Design review of a minibinder against a C_GCAxxG_C_C family protein

The target was a C_GCAxxG_C_C family protein from Bacillota.

Target sequence, possibly a single domain of the protein: MDAHKERGMRAAAYFTAGYNCAQAVVLAFGDVTGWDEKSAAALSSAFGGGMGRMREVCGAVSGMLLVLGTVRDACDPTDRAAKAALYHEVQTLAAAYREKNGSIICRELLAGVPVATGGEPEDRTPAYYKKRPCAEYVAFAAELLSRHLEQQQGT

Starting binder sequence: SQFLAQIAEYYIQQGLSKEEAEVYAEPLERAVQGDDSGLSDEEKWEKYFPQVEVLLEIIRRYRQ

The two are predicted to dock like this:
């Protein structure tokens, strides 16, 4: 299994251990971001359930962007070129994710799957995992980002 | 913990390398240290074995 698919499986392992989609993607890149596990999990935590169960932007997509922003270190607000380059990469990743999965929006990705809409967490039973393609979305997001980062280094 | 070592050994028995097995078992350490830290190893197996099987199924699909 190639290194990008292994990154995807690392993310799936965090997800099946009970982390949300955003946490799983971010934690899969701990060696790349340099964030300790607690800080990474805390920083990403609110993005699960498509931003706190609002079912908006997919948590796996949000996780990719948190990693990307850290890796690109585009923190200087006066560096217009770095900002433009970062946003272009965001658009590239989002387009690839949308092409593969049909959307970047949680409620669209989970259309036809019963999900909780309140603030109360759902139990992580075997049925939960079998009904939801979220582990596959998490794995793909991490694989996609991993390939993206490798390709950009070659440029 | 002995539980995480048993999970890693189970992964190895299912065809994963030692490195993969340890990496894939590690996320469960945080999960069991929290609310489940008081559970026996047998109770932890019963609770988490279904998620271990789900991950294995995902890995098998991804290896295609």
């Amino acid at each position: 299994m190639d290194a990008h698919k292994e990154r995807g499986m690392r993310a799936a392992a965090y997800f099946t251990a009970g982390y949300n989609c955003a946490q799983a993607v971010v934690l899969a890149f701990g060696d790349v971001t340099g964030w300790d596990e607690k800080s990474a999990a805390a920083l990403s935590s609110a993005f699960g359930g498509g931003m706190g169960r609002m079912r908006e932007v997919c948590g796996a997509v949000s996780g990719m962007l948190l990693v990307l922003g850290t890796v690109r270190d585009a923190c200087d607000p006066t560096d217009r070129a770095a900002k433009a380059a970062l946003y272009h990469e965001v658009q590239t990743l989002a387009a690839a994710y949308r092409e593969k999965n049909g959307s970047i929006i949680c409620r669209e990705l989970l259309a036809g799957v019963p999900v909780a809409t309140g603030g109360e967490p759902e139990d992580r039973t075997p049925a939960y995992y079998k009904k939801r393609p979220c582990a596959e979305y998490v794995a793909f997001a991490a694989e996609l980002l991993s390939r993206h980062l490798e390709q950009q280094q070659g440029t | 913990s002995q539980f995480l070592a048993q999970i890693a050994e189970y992964y190895i028995q299912q065809g994963l390398s030692k490195e993969e097995a340890e990496v894939y078992a590690e996320p469960l350490e945080r999960a069991v240290q929290g609310d489940d830290s008081g559970l026996s190893d047998e109770e932890k197996w019963e609770k988490y074995f279904p998620q271990v099987e789900v991950l294995l199924e995902i890995i098998r699909r991804y290896r295609q």

All structures and outcomes described here were predicted by computation, and none was checked by experiment.

Trial 1. L28I, in the binder's second helix, ranked worse than the starting design, which remained the incumbent. Leu28 had rested against the target's Ala17, and the isoleucine variant could not be placed reliably on the target. Isoleucine is just as hydrophobic but branches closer to the backbone, so side-chain shape or helix stability may have mattered.

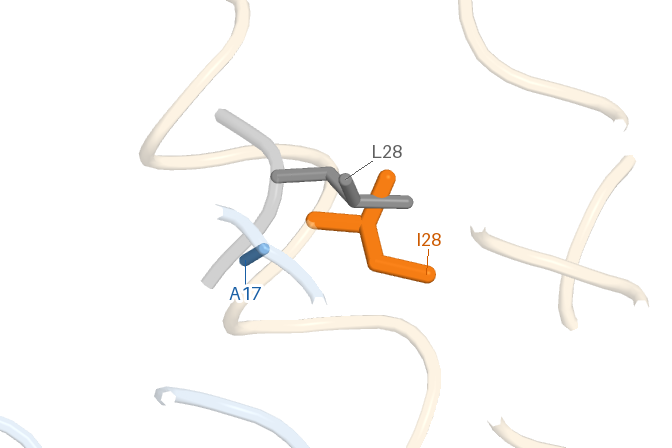
L28I is shown beside target Ala17, with the old side chain in gray, the new one in orange and the target in blue. Dashes in these pictures mark polar contacts in a single prediction; the text follows the consensus of the predictions, so the two can differ.

Trial 2. L28E, at the same position, was predicted to bind far worse than the incumbent. No dependable binding arrangement emerged to compare with leucine's contact on target Ala17. A plausible reason was that an alanine methyl group offers a carboxylate nothing in return for the water it must shed.

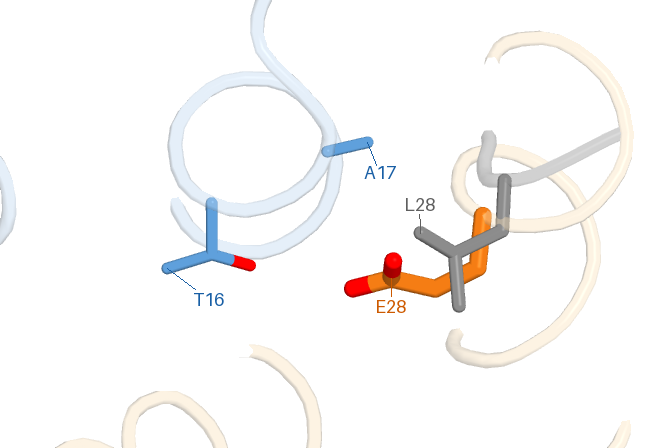
L28E is shown with target residues Thr16 and Ala17.

Trial 3. P27F, also in the second helix, came out far ahead in the prediction and became the incumbent. Proline had lain against target Ala13 and Tyr14, whereas phenylalanine met Glu6, Met9 and Arg10 as the binder shifted. Binder Ala31 took over Ala13 and Tyr14, and binder Tyr62 reached target Phe140, while binder Leu28 and Ile58 lost their packing on Ala17 and Met9, respectively. The ring probably suited the methionine and the nonpolar stems of its charged neighbours, and removing a proline may also have steadied the helix.

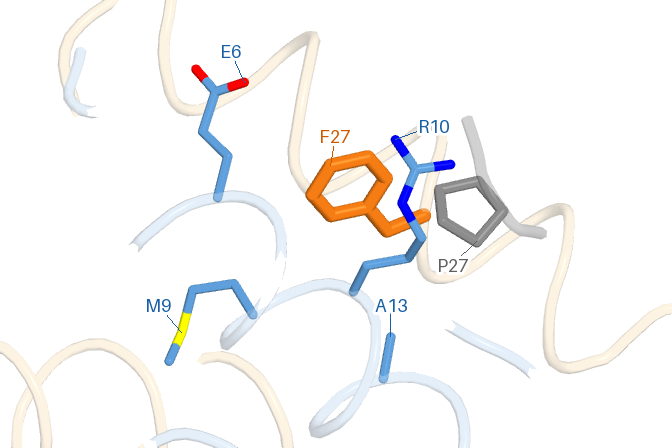
P27F is shown with target Glu6, Met9, Arg10 and Ala13, with the old binder laid onto the new pose.

Trial 4. A31F was expected to hurt binding greatly and was dropped. The small Ala31, on the binder's second helix, had fitted against target Ala13 and Tyr14, and with phenylalanine the binder's placement became uncertain. The two proteins probably approached too closely there to admit an aromatic ring.

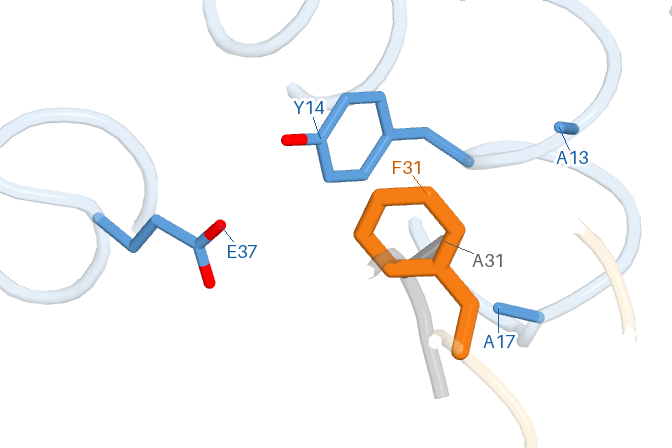
A31F appears with target Ala13, Tyr14, Ala17 and Glu37.

Trial 5. I59Y/Y62M, in the binder's third helix, ranked worse than the incumbent. Position 59 lay against target Met9 both before and after. Tyr62 had contacted target Met9, Ala139 and Phe140 and hydrogen-bonded to Glu143, but methionine retained only Ala139. New packing by binder Leu55 and Ile58 around target Met9 and Ala12 did not make up the difference. Losing the ring and hydroxyl at 62 was a likely cost, although the two changes were not separated.

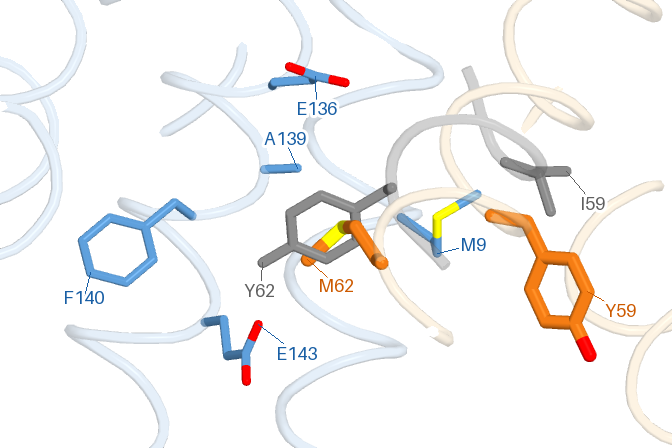
I59Y/Y62M is shown with target Met9, Glu136, Ala139, Phe140 and Glu143.

Trial 6. F27Y was predicted to weaken binding sharply, so phenylalanine stayed. The tyrosine still leaned on target Arg10 and added a hydrogen bond to it, but gave up the contacts with Glu6 and Met9. Accommodating the hydroxyl may have drawn the ring out of its seat, exchanging broad packing for a polar bond that had to compete with water.

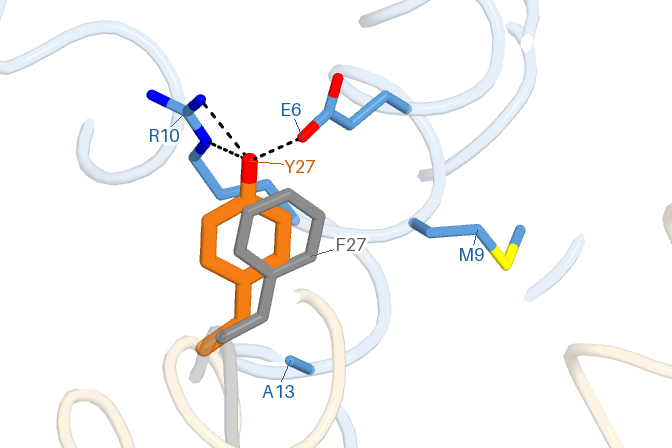
F27Y appears with target Glu6, Met9, Arg10 and Ala13.

Trial 7. I58S, in the third helix, came out behind in the prediction and was not kept. Isoleucine had sat against target Ala135, while serine only grazed Ala135 and Glu136. The short polar side chain probably left this nonpolar spot poorly covered, and serine is also a weak helix former.

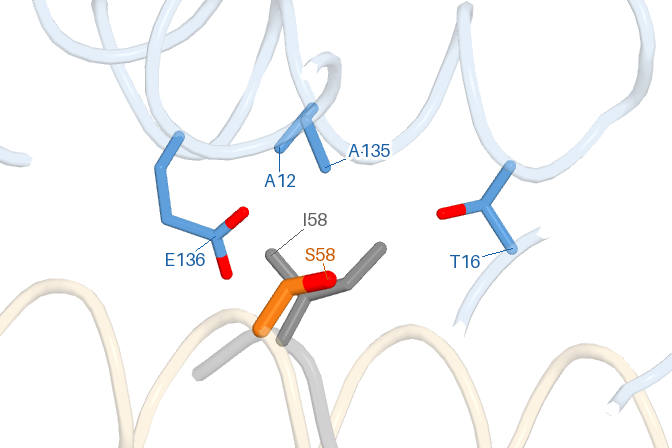
I58S is shown with target Ala12, Thr16, Ala135 and Glu136.

Trial 8. R63A, near the end of the third helix, was predicted to bind better and was carried forward. Arginine had made no lasting contact with the target, whereas alanine settled against target Met9. A compact, helix-favoring residue plausibly added to the nonpolar enclosure of that methionine in a way that a long, charged one could not.

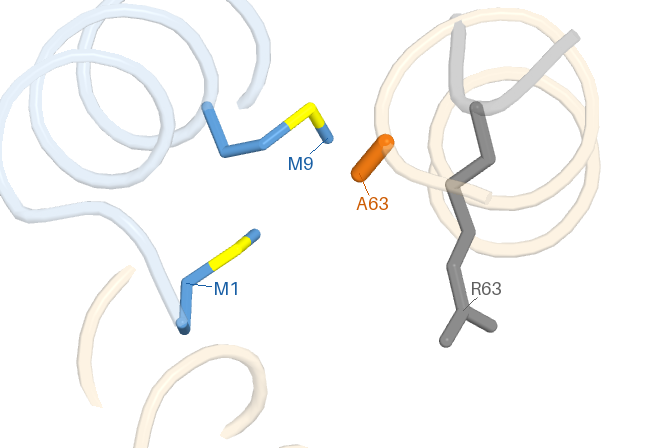
R63A appears with target Met1 and Met9.

Trial 9. Q51G, earlier in the third helix, ranked far worse than the new incumbent. Glutamine had packed against target Thr16, which glycine hardly reached. Elsewhere, binder Leu28 gained contact with target Ala13 and binder Leu55 with Met9, while binder Tyr62 traded Glu136 for Lys5. The drop may have reflected both the uncovered threonine and glycine's tendency to loosen a helix.

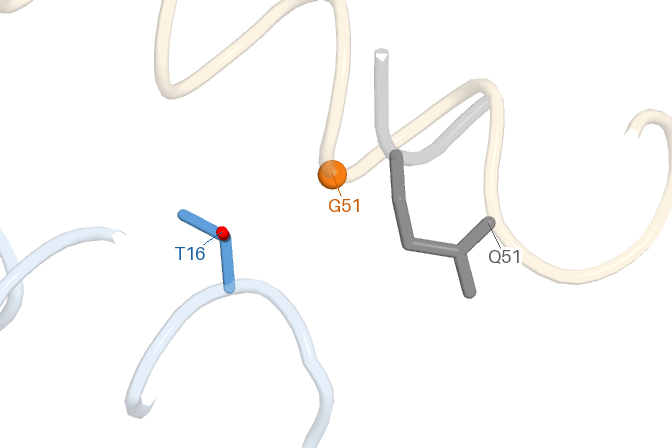
Q51G is shown beside target Thr16.

Trial 10. Q51E/L55Y was predicted to strengthen binding, and both changes entered the incumbent. Glu51 preserved glutamine's contact with target Thr16. A helical turn away, Tyr55 kept leucine's contacts with target Ala12 and Ala13, extended onto Met9 and hydrogen-bonded to its backbone. Binder Tyr62 gained a hydrogen bond to the backbone of target Ala139 and left Glu136, and binder Val54 parted from target Tyr129. The contacts suggested a benefit from the longer reach of Tyr55, but this trial alone could not divide the credit.

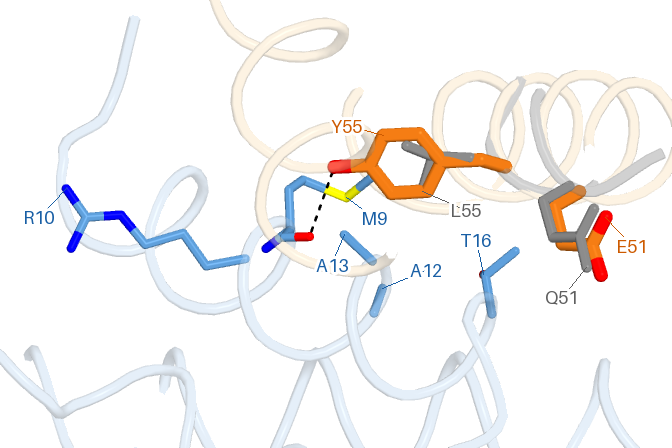
Q51E/L55Y appears with target Met9, Arg10, Ala12, Ala13 and Thr16.

Trial 11. E57N/Y62F, both in the third helix, came out far behind in the prediction. Glu57 had formed a salt bridge with target Arg132, whereas asparagine merely brushed Arg132 and Glu136. Phe62 lay against target Lys5, Met9 and Glu143, without tyrosine's hydrogen bonds to Lys5, Glu143 and the backbone of Ala139 and Phe140. The binder shifted, gaining a hydrogen bond from its Tyr55 to Thr16 but losing second-helix contacts with target Tyr14, Ala17 and Glu37. The missing charge, the missing hydroxyl or both could have been responsible.

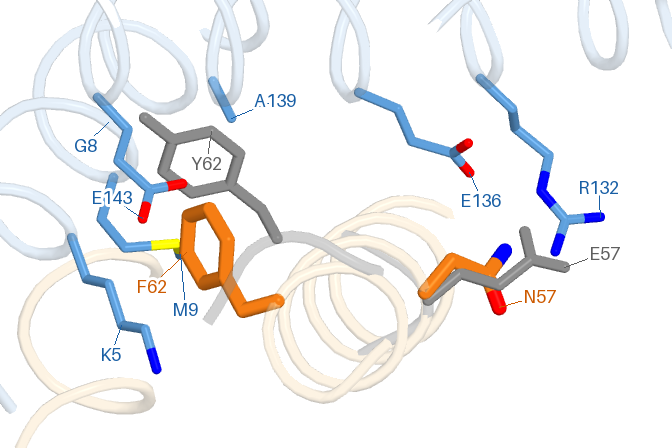
E57N/Y62F is shown with target Lys5, Met9, Arg132, Glu136, Ala139 and Glu143, with the old binder overlaid on the new pose.

Trial 12. Y62R was predicted to bind far worse, and the incumbent stood. Tyrosine had bridged target Met9 and the helix bearing Ala139, Phe140 and Glu143. With arginine the binder docked differently, and residue 62 lay against target Tyr19 and hydrogen-bonded to the backbone of Ala17. A flexible cation apparently could not replace the flat ring and its hydroxyl, even with a glutamate available at the original site.

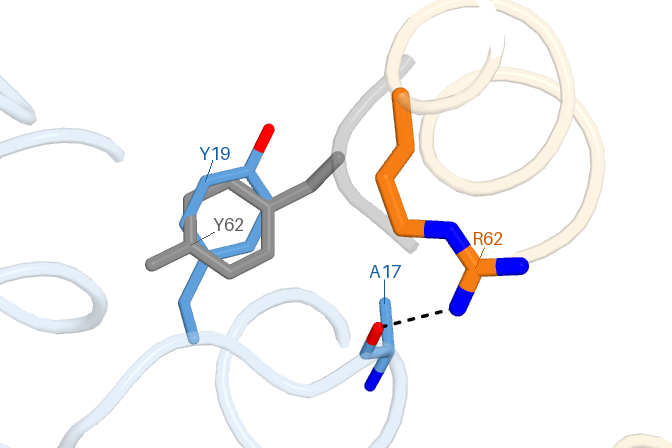
Y62R is shown with target Ala17 and Tyr19, with the old binder superimposed on the new pose.

Trial 13. L28A ranked worse, so leucine was retained. In the incumbent, Leu28 only skimmed target Ala13 and Thr16, and alanine kept a faint contact with Ala13. Binder Val32, Glu51 and Ile58 lost their packing on target Ala17, Thr16 and Met9, respectively, while new contacts formed with target Glu6 and Tyr129. The slight contacts at position 28 did not explain the result themselves; leucine may have helped to position its neighbours.

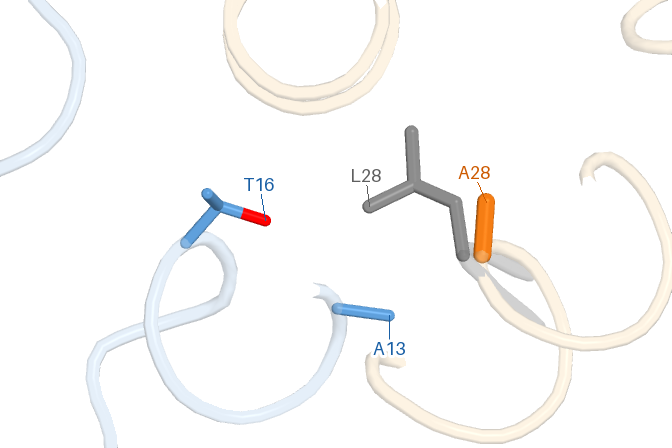
L28A appears with target Ala13 and Thr16.

Trial 14. Y55L, which restored the starting residue while leaving Glu51 in place, was expected to hurt binding and was not adopted. Leucine contacted target Ala12, Ala13 and Thr16, and binder Val54 regained target Tyr129, but tyrosine's packing and backbone hydrogen bond at Met9 were gone. This isolated one change from trial 10 and supported a contribution from Tyr55, probably through Met9.

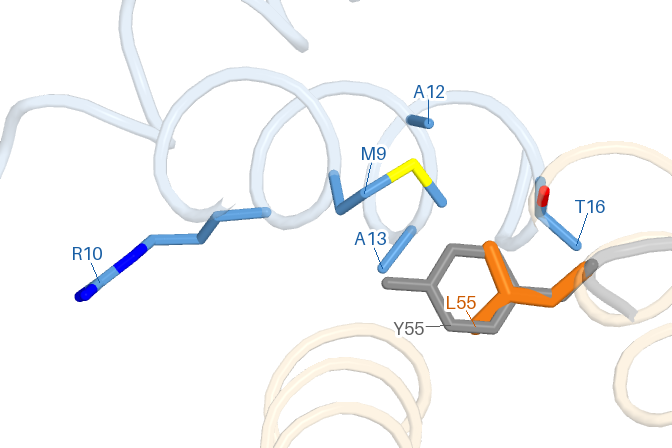
Y55L is shown with target Met9, Arg10, Ala12, Ala13 and Thr16.

Trial 15. E57G/I59R was predicted to weaken binding severely. Glu57 had paired with target Arg132 and Ile59 had rested on target Met9, and the variant gave no trustworthy complex from which to read new contacts. A lost salt bridge, a glycine within the third helix and a charge beside the methionine were all possible causes that the trial could not distinguish.

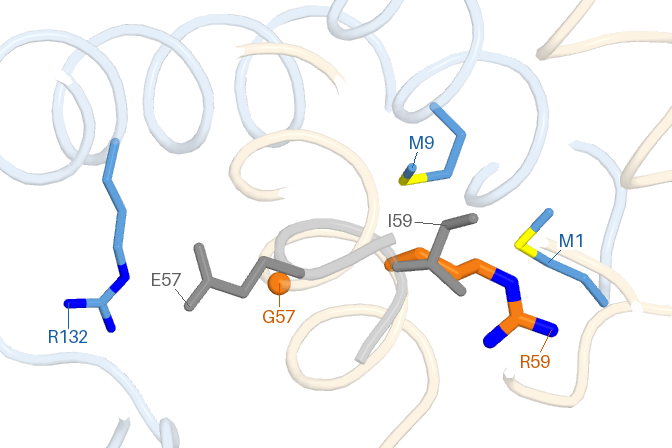
E57G/I59R appears with target Met1, Met9 and Arg132.

Trial 16. R30H/A31I, in the second helix, ranked far worse than the incumbent. Arg30 had made a salt bridge with target Glu37, which the shorter, mostly neutral histidine scarcely reached. Ile31 kept alanine's contacts with target Ala13 and Tyr14 and added Ala17. The broken ion pair may have been costly, as may extra bulk at 31, in line with trial 4, but neither change was tested alone.

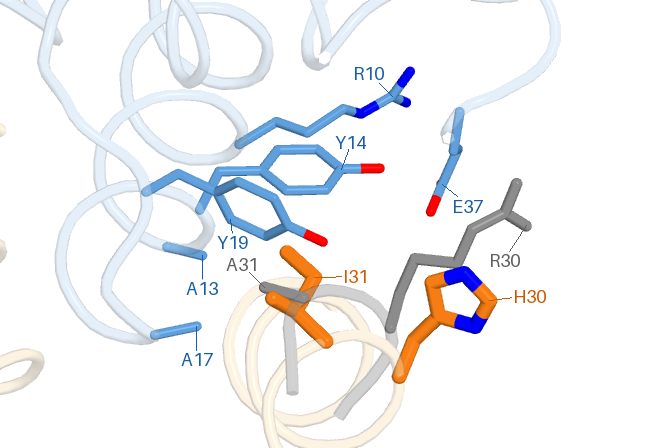
R30H/A31I is shown with target Arg10, Ala13, Tyr14, Ala17, Tyr19 and Glu37.

The best design overall was the incumbent from trial 10, which carried P27F/Q51E/L55Y/R63A. It ranked far better than the starting design, and its interface was predicted with confidence.

Final binder sequence: SQFLAQIAEYYIQQGLSKEEAEVYAEFLERAVQGDDSGLSDEEKWEKYFPEVEVYLEIIRRYAQ

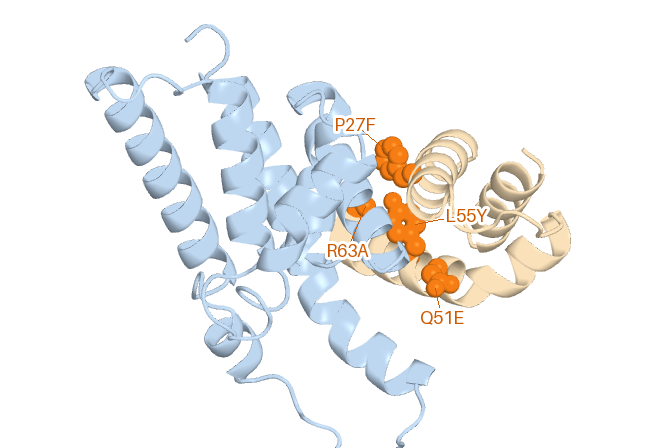
The whole final complex is shown with the target in pale blue, the binder in pale orange and the side chains that differ from the start as orange spheres.

The predictions favored a binder that surrounded target Met9 with nonpolar surface from two helices, using Tyr24, Phe27, Tyr55, Ile58, Ile59, Tyr62 and Ala63. The preferred aromatic depended on the site. Position 27 did best with phenylalanine lying across target Glu6, Met9 and Arg10. Positions 55 and 62 did best with tyrosine, which combined packing with hydrogen bonds to the target backbone and, at 62, to Glu143.

Around this core, the predictions preferred leucine at binder position 28, isoleucine at 58, alanine at 31 and 63, and a side chain at 51 able to cover target Thr16, such as glutamate or glutamine. Binder Arg30, Glu57 and Arg61 formed modelled salt bridges with target Glu37, Arg132 and Glu136, respectively. These seemed worth keeping, although no trial isolated their value.

The single changes argued against proline or tyrosine at 27, isoleucine, glutamate or alanine at 28, a large ring at 31, glycine at 51, serine at 58 and arginine at 62. Every variant that replaced Tyr62 ranked worse, and new contacts, including hydrogen bonds, were not by themselves a sign of better predicted binding.